A helical minibinder against an invasion associated locus B family protein

The target was an invasion associated locus B family protein, and the binder a minibinder of 63 residues. All structures and all effects of mutation described here came from calculation, and none was measured in an experiment.

Target sequence: MFSFFMFLIFSSTSALASVNSVQLKEKYKDWFVYTALEDGEKVCYIISYPKKKSEHYTTARKPYVMVSYVSKRADEVSVTSGLQYDKEPVILDVDRKVEYMLPIIQGNFAWAEHTKTDQDLILKMKQGLSMVVSGKIKAITVDDTYSLLGFQKAYQKMHGSCRTK

Starting design: VNPNGPATPAEVAALKKRVEDVFEEEKPLLLKPPKEEGASDEILQAIFRLALAFLDLRDALES

Folding the sequences together gives this model.
Amino acid sequence: MFSFFMFLIFSSTSALASVNSVQLKEKYKDWFVYTALEDGEKVCYIISYPKKKSEHYTTARKPYVMVSYVSKRADEVSVTSGLQYDKEPVILDVDRKVEYMLPIIQGNFAWAEHTKTDQDLILKMKQGLSMVVSGKIKAITVDDTYSLLGFQKAYQKMHGSCRTK
Amino acid sequence: VNPNGPATPAEVAALKKRVEDVFEEEKPLLLKPPKEEGASDEILQAIFRLALAFLDLRDALES
Repeated sequence: MFSFFMFLIFSSTSALASVNSVQLKEKYKDWFVYTALEDGEKVCYIISYPKKKSEHYTTARKPYVMVSYVSKRADEVSVTSGLQYDKEPVILDVDRKVEYMLPIIQGNFAWAEHTKTDQDLILKMKQGLSMVVSGKIKAITVDDTYSLLGFQKAYQKMHGSCRTK
Repeated sequence: VNPNGPATPAEVAALKKRVEDVFEEEKPLLLKPPKEEGASDEILQAIFRLALAFLDLRDALES
């Protein structure tokens, strides 16, 4: 009668999603297209690294800007300084003309509060040449400058790679 | 996940905790400087895992 006490151990491991099978699909100028699997479902990302990092905290950090796409879901923009942000909105400035606020902070990452913000931002990124990401780290403003060259082609490839019927 | 119904407050709280938990679990990789131009597969997996956790939370908040 000892075997039925062991079934309690087996019920604890079913909740976590996993990401595997990461593949670099293509690079369009300054933007990289990746695919991966999340629990057997194909997911897509485009990533860029800054062309110019802030003078502050110049060593030992790797900033990113990323757009994520899963079929039939809205795109998600995420940014990182590579260091923990202060709990203040991160600002994205496209071509020094229009700003977007990413107020949702978790550690070194920032997101927009609403899907509409990401949609409007992506529209500007498709048309833009450069973007400055500005966040606070220990009360110092850290500005990283990104090229948007290749963003539109990378975005099209991302959607084409993961869109399902 | 319930793709067609609004998320309950309990589901939202769980998704918010999952974003926090994924960040804390992956924190060594998420804060680690990359060794080369592209991030390693291990670092990319951590980044993608966090991004998907947030996407689930955002979808629930907008349901």

The starting design met the target mainly through its second helix. Leu44, Gln45, Ile47 and Phe48 covered a largely hydrophobic surface that included target Val19, Val22, Tyr34, Tyr45, Tyr64 and Met66, while binder Leu50 and Phe54 lay against target Trp111. Farther along, binder Asp56 and Asp59 formed salt bridges with target Arg73, and binder Arg58 and Glu62 hydrogen-bonded to target Thr115. From the binder's first helix, Phe23, Leu30 and Leu31 rested on the target segment from Gln106 to Phe109.

1. Glu37→Asp/Leu52→Gln/Arg58→Phe was predicted to bind far worse than the starting design. Glu37 had only grazed target Phe32, but Leu52 had packed against target Glu38 and Val43, and Arg58 had bonded to target Asp75, Thr115 and Asp118. A phenyl ring cannot replace those polar bonds, and glutamine is less hydrophobic than leucine. The variant could not be placed reliably, however, and the loss could not be assigned to one mutation.

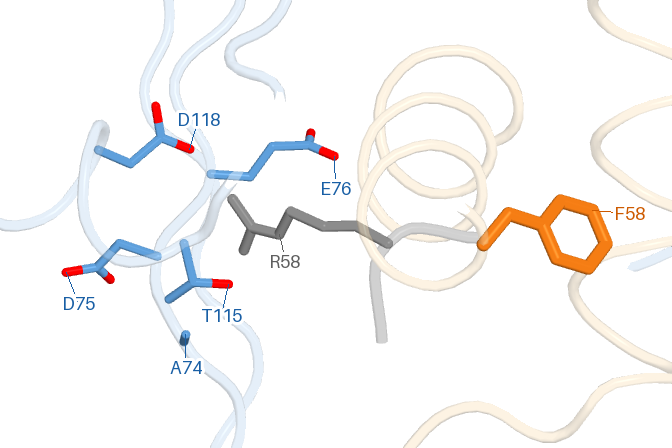
Arg58→Phe laid onto the earlier design's pose, with the old side chain gray, the new one orange, and target residues including Asp75, Thr115 and Asp118 blue. These views use one predicted model apiece and draw its polar contacts as dashes; the text goes by what most predictions agree on, which may be fewer bonds.

2. For Arg58→Glu alone, the predicted effect was strongly negative. The arginine had made a salt bridge with target Asp118 and hydrogen bonds to target Thr115 and the Asp75 backbone. No dependable pose emerged, but a carboxylate here would probably forfeit the salt bridge and be repelled by the target's Glu76 and Asp118.

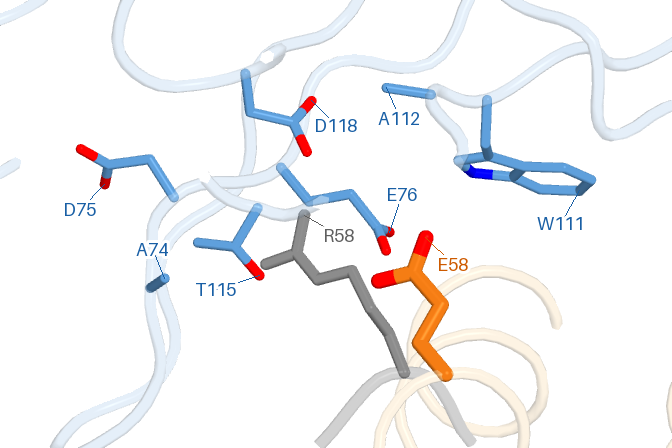
Arg58→Glu with target residues including Asp75, Glu76, Thr115 and Asp118.

3. Ala51→Phe/Phe54→Ile/Asp59→Trp, all in the second helix, was inferior to the starting design by the score. Phe51 pressed against target Ser68, Tyr69, Val70 and Glu76, where alanine had made little contact. Ile54 kept target Trp111 but lost Ile104, and Trp59 gave up the salt bridge to target Arg73. The binder shifted, perhaps to accommodate the new ring at position 51, and a new salt bridge from Arg58 to target Glu76 did not compensate.

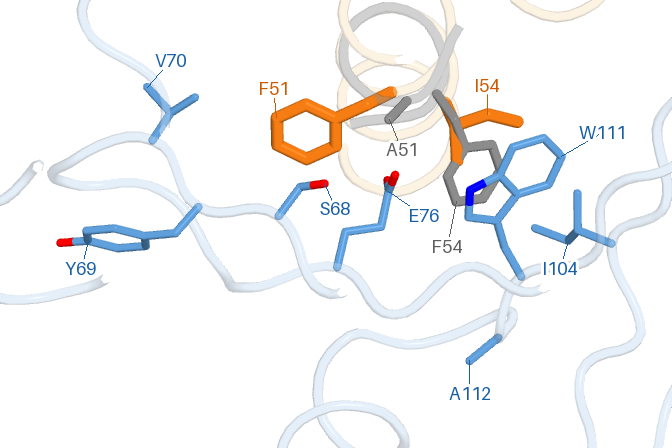
Ala51→Phe/Phe54→Ile with target residues including Ser68, Val70, Glu76, Ile104 and Trp111.

4. Glu36→Arg, in the loop between the binder's helices, was expected to hurt greatly. Glu36 had no persistent contact with the target, and the variant had no trustworthy pose, so the contacts did not explain the cost of this charge reversal.

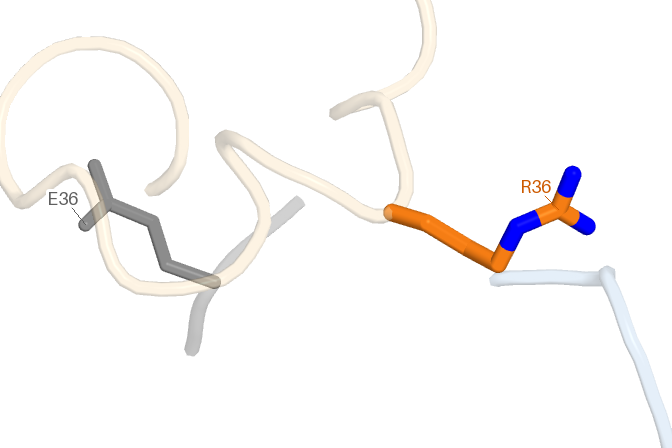
Glu36→Arg laid onto the earlier design's pose, with no target residue near enough to be drawn.

5. Ile47→Tyr/Arg58→Asn/Asp59→Trp was predicted to bind much more weakly than the starting design. Ile47 had lain against target Tyr64 and Met66, and the other two residues had paired with target Asp118 and Arg73. Neither neutral replacement could keep its salt bridge, which plausibly contributed, although the variant's placement was too uncertain to show new contacts.

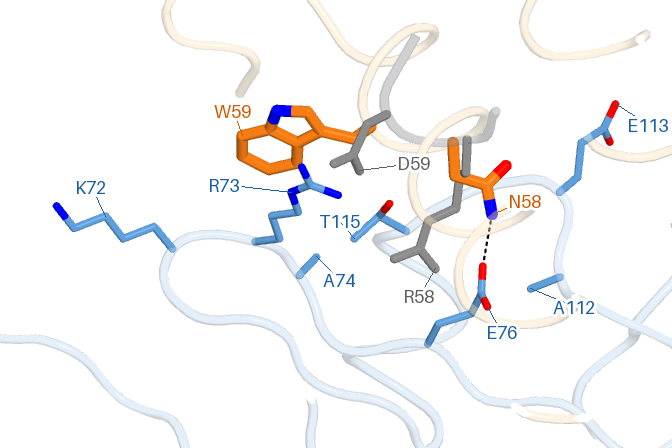
Arg58→Asn/Asp59→Trp with target residues including Arg73, Glu76 and Thr115.

6. With Leu30→Tyr/Phe54→Ile, the predicted effect was large and negative. Leu30 had packed against target Phe109 and made a backbone hydrogen bond to target Asn108, while Phe54 had covered target Glu76, Ile104 and Trp111. No convincing pose remained. Reshaping a hydrophobic contact on each helix may have spoiled the fit to these target strands.

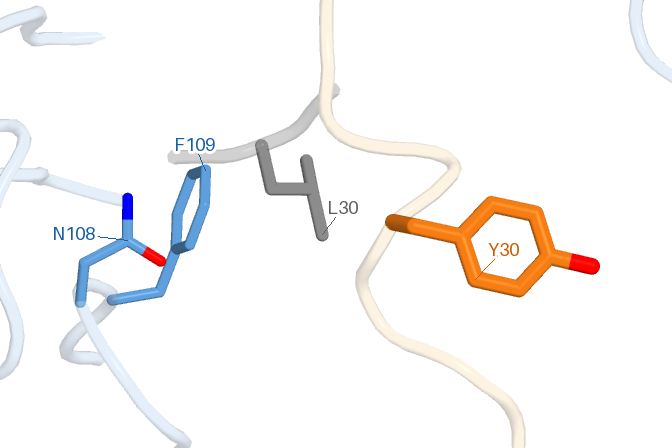
Leu30→Tyr laid onto the earlier design's pose, beside target Asn108 and Phe109.

7. Leu55→Pro was far inferior by the score. The leucine had rested on target Arg73 and Glu76, with a backbone hydrogen bond to the latter, and the variant could not be positioned with confidence. Proline lacks an amide hydrogen, and this deep within the second helix it probably distorted the main binding element.

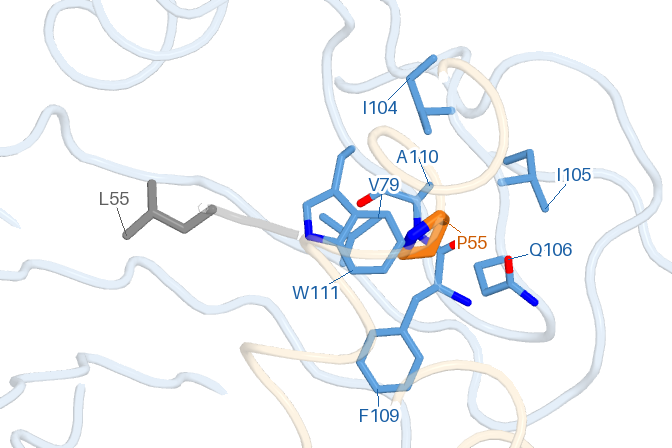
Leu55→Pro laid onto the earlier design's pose, with target residues including Ile104, Phe109 and Trp111.

8. Glu37→Asp/Asp41→His/Leu52→Phe was predicted to bind far worse than the starting design. Residue 37 stayed peripheral, His41 gained packing against target Asn20 and Val22 and a hydrogen bond to the latter's backbone, and Phe52 added target Val70 to Glu38 and Val43. These gains did not explain the loss, though the ring may have been too bulky for the site that leucine had filled.

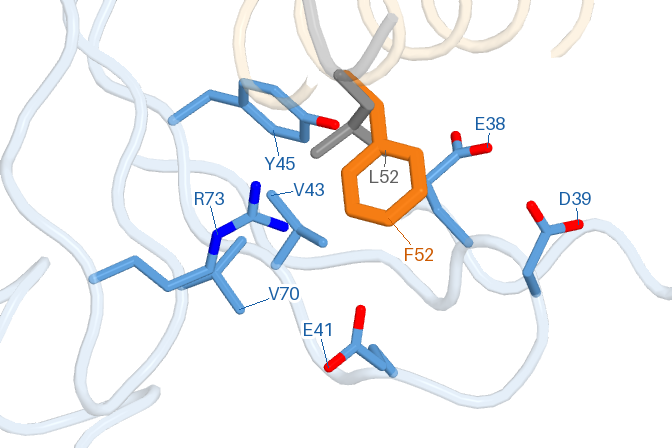
Leu52→Phe with target residues including Glu38, Val43 and Val70.

9. Gly38→Leu was predicted to bind better and became the best design so far. The loop glycine had made no lasting contact, and the leucine only brushed target Lys62, while binder Asp41 settled against target Val22. With so little direct contact, the benefit may have come from restricting a flexible loop.

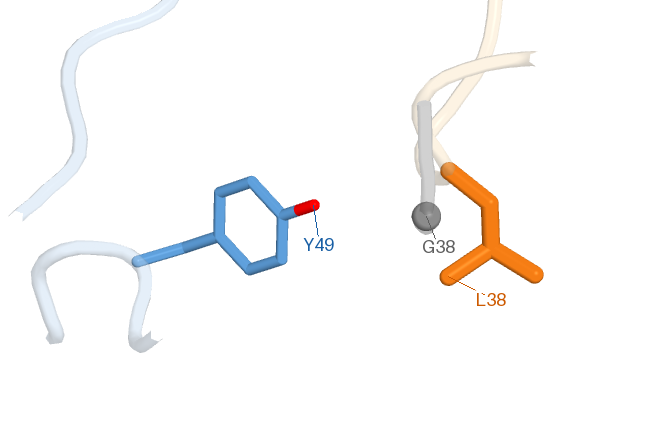
Gly38→Leu beside target Tyr49.

10. Phe48→Ile/Ala51→Asn, added to the Leu38 design, had a positive predicted effect, and both mutations were carried forward. Phe48 had spread across a patch including target Val19, Val22, Tyr34, Tyr45 and Met66, whereas Ile48 sat compactly on target Val43 and Tyr45. Asn51 hydrogen-bonded to target Ser78 and Trp111, as alanine's side chain could not. Binder Ala39 and Gln45 also gained hydrogen bonds, to target Tyr49 and Leu37, although binder Phe54 and Arg58 drew away from target Glu76. Satisfying polar groups may have outweighed the lost aromatic surface, but neither mutation was tested alone.

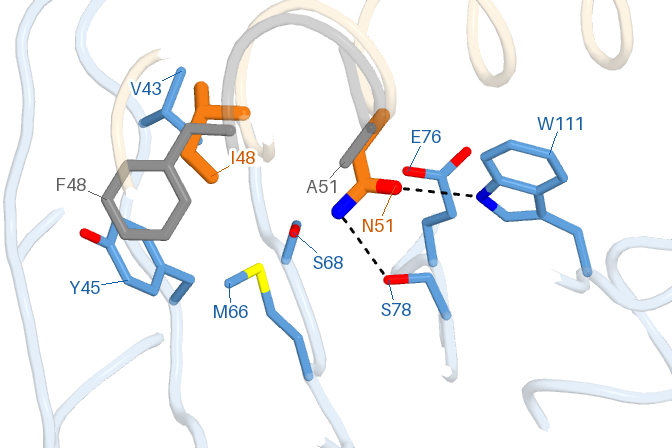
Phe48→Ile/Ala51→Asn with target residues including Val43, Tyr45, Ser78 and Trp111.

11. Leu31→Ala was predicted to bind much more weakly than the best design so far. The leucine had packed against target Asn108, which alanine no longer reached, and binder Val19 lost target Gln106. At target Glu38, a salt bridge from binder Arg49 replaced a hydrogen bond from binder Gln45. The larger side chain apparently helped to seat the first helix on the target loop.

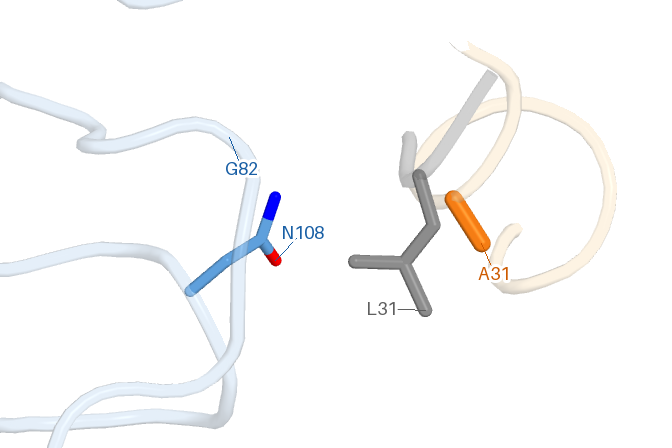
Leu31→Ala beside target Gly82 and Asn108.

12. Glu20→Asp/Leu44→Val was expected to hurt. Residue 20 only skimmed target Gln106 in either form. Val44 retained target Val22 and Tyr45 but lost Tyr34, and the binder's loop lost contacts from Leu38 to target Phe32 and from Ala39 to target Tyr49. Valine's shorter reach and lower helix propensity offered a likely explanation, though its effect was not isolated.

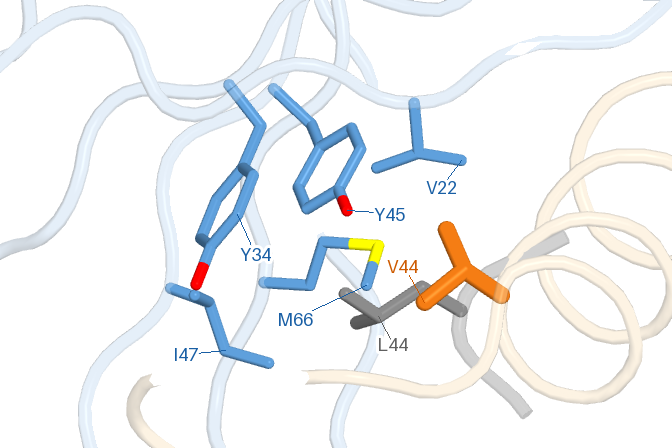
Leu44→Val with target residues including Val22, Tyr34 and Tyr45.

13. Pro33→Ile/Asp41→Pro/Asp59→Glu was predicted to bind more tightly and became the best design so far. In the loop, Ile33 kept target Arg61 and added Ala60. Pro41 still lay against target Val22, and Glu59 preserved the salt bridge with target Arg73. Elsewhere, binder Gln45 gained target Ser18 and binder Leu44 lost target Val22. Broader loop packing, a proline in the first turn of the helix, where it is generally well tolerated, and a longer acidic side chain could each have contributed.

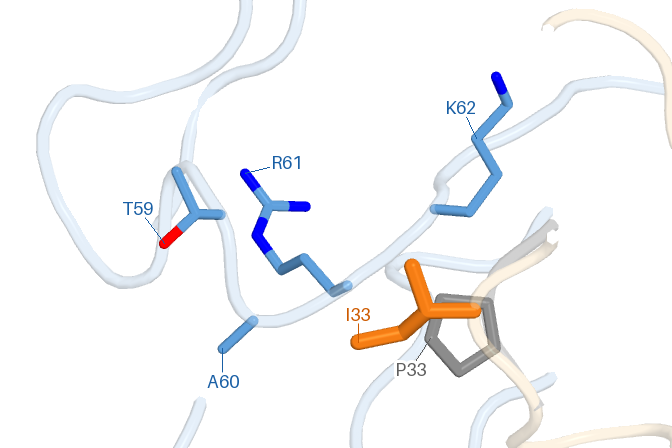
Pro33→Ile with target Thr59, Ala60, Arg61 and Lys62.

14. Leu30→Lys/Arg49→Lys was far inferior to that design by the score. Lys49 touched target Glu38 as arginine had, but Lys30 lost both the packing against target Phe109 and the backbone hydrogen bond to target Asn108. Binder Phe23 and Leu29 moved onto target Phe109, while binder Leu31 and Ile33 left their former partners. A charge at this hydrophobic contact seemed the likelier cause.

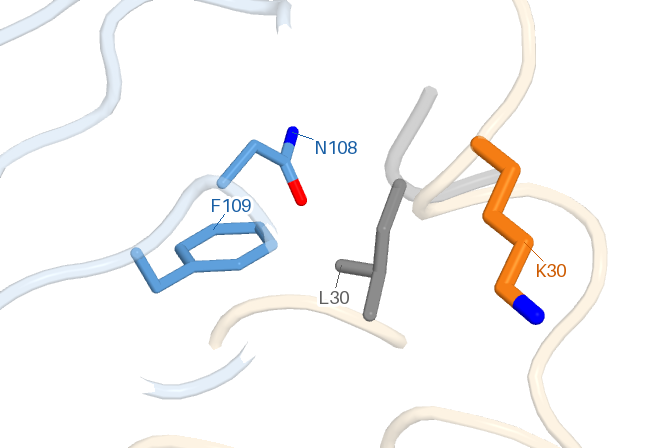
Leu30→Lys beside target Asn108 and Phe109.

15. The predicted effect of Glu37→Gln/Gln45→Leu/Arg49→Tyr was negative. Residue 37 lost its backbone hydrogen bond to target Lys62, while Tyr49 stayed against target Glu38. Leu45 added target Val22 to its packing but could not make glutamine's hydrogen bonds to target Glu38 and the Leu37 backbone. The extra hydrophobic contact was probably a poor exchange for those bonds.

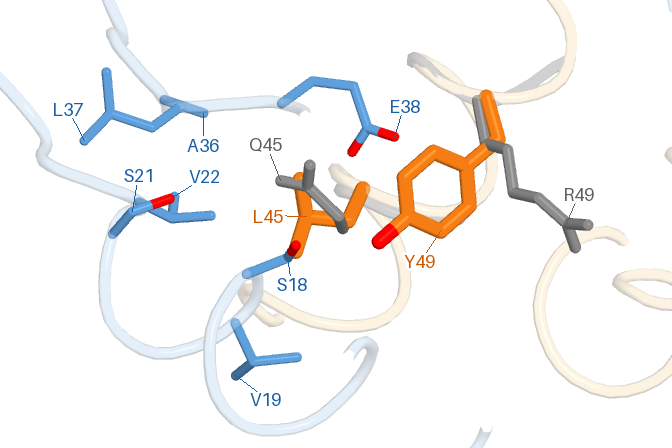
Gln45→Leu/Arg49→Tyr with target residues including Ser18, Val22, Leu37 and Glu38.

16. Leu38→Met/Ile48→Tyr was predicted to bind worse than the best design so far. Leu38 by now rested on target Phe32 and Tyr49, and methionine did the same. Tyr48 kept target Val43 and Tyr45 but exchanged target Met66 for Glu38. Binder Gln45 lost its bond to target Leu37, and binder Leu52 lost target Val43, suggesting that the ring crowded its neighbors on the helix.

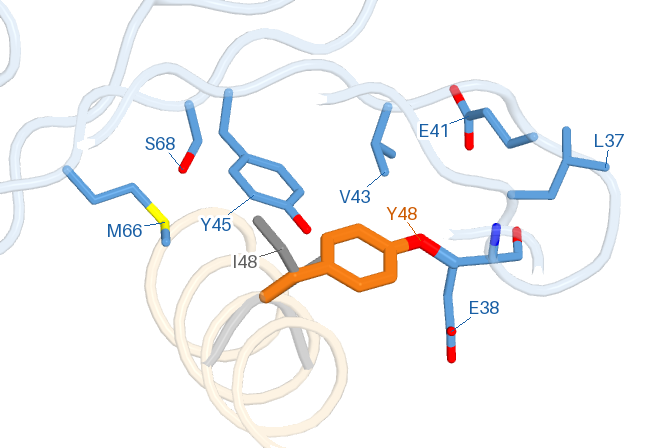
Ile48→Tyr with target residues including Glu38, Val43, Tyr45 and Met66.

17. Leu52→Phe/Glu62→Ile was expected to hurt severely. Phe52 again reached target Val70, while binder Leu55 lost its packing against target Glu76. Ile62 scarcely met target Thr115, whose side chain and backbone had both hydrogen-bonded to the glutamate. Crowding at position 52, the loss of these bonds, or both could have been responsible.

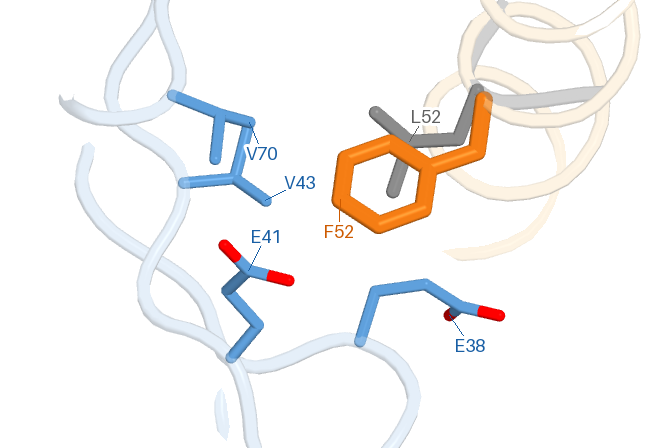
Leu52→Phe with target Glu38, Glu41, Val43 and Val70.

18. Glu62→Asp left predicted binding essentially unchanged and was not carried forward. The shorter carboxylate kept the hydrogen bonds to target Thr115 and added one to target His114. Binder Arg49 gained a salt bridge with target Glu38, while binder Arg58 lost its bond to the backbone of target Ala112. Either acid appeared to serve as an acceptor here.

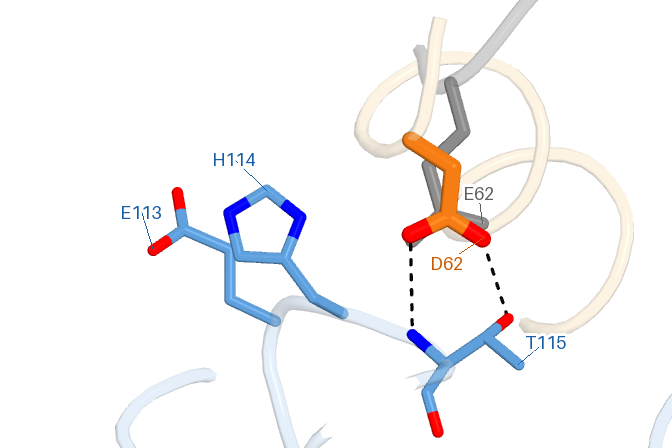
Glu62→Asp with target Glu113, His114 and Thr115.

The best design overall was variant 13, which carried Pro33→Ile/Gly38→Leu/Asp41→Pro/Phe48→Ile/Ala51→Asn/Asp59→Glu. It was predicted to bind far better than the starting design, and its interface was modelled with confidence.

Final design: VNPNGPATPAEVAALKKRVEDVFEEEKPLLLKIPKEELASPEILQAIIRLNLAFLDLREALES

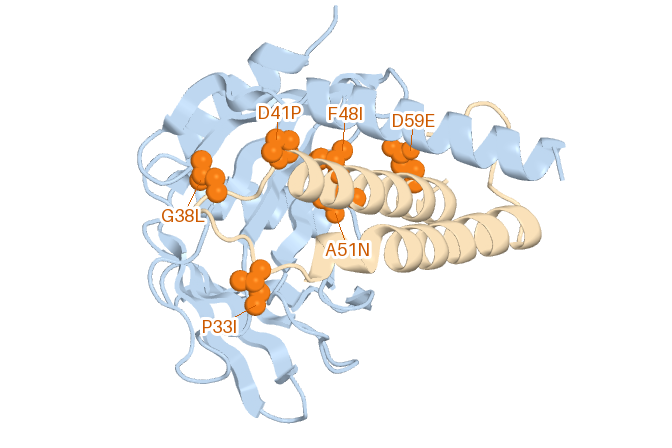
The whole final complex, with the target pale blue, the binder pale orange, and the side chains that differ from the start as orange spheres.

The predictions favored a second helix with hydrophobic side chains of matched size: Leu44, Ile47, Ile48 and Leu52 on the target strands bearing Tyr34, Val43, Tyr45 and Met66, and binder Leu50 and Phe54 around target Trp111. Among these, amides at binder positions 45 and 51 supplied hydrogen bonds. Toward the end of the helix, the favored pattern was arginine at 58, facing target Asp118, acids at 56 and 59 for target Arg73, and either acid at 62 for target Thr115. Leucines at 30 and 31 held the first helix against target Asn108 and Phe109. In and beside the binder's loop, Leu38 was favored on its own, and Ile33 and Pro41 as a group with Glu59.

The changes most clearly disfavored, because each was tested alone, were charge reversal at binder position 36 or 58, proline at 55 and truncation of Leu31. With less certainty, the predictions also argued against introducing aromatic rings at 47, 48, 51, 52 or 59, shrinking Leu44 or Phe54, replacing Leu30 with tyrosine or lysine, and making position 45 or 62 hydrophobic. Additional contact did not by itself improve predicted binding, and the favored design combined compact packing with polar partners for the target's polar groups.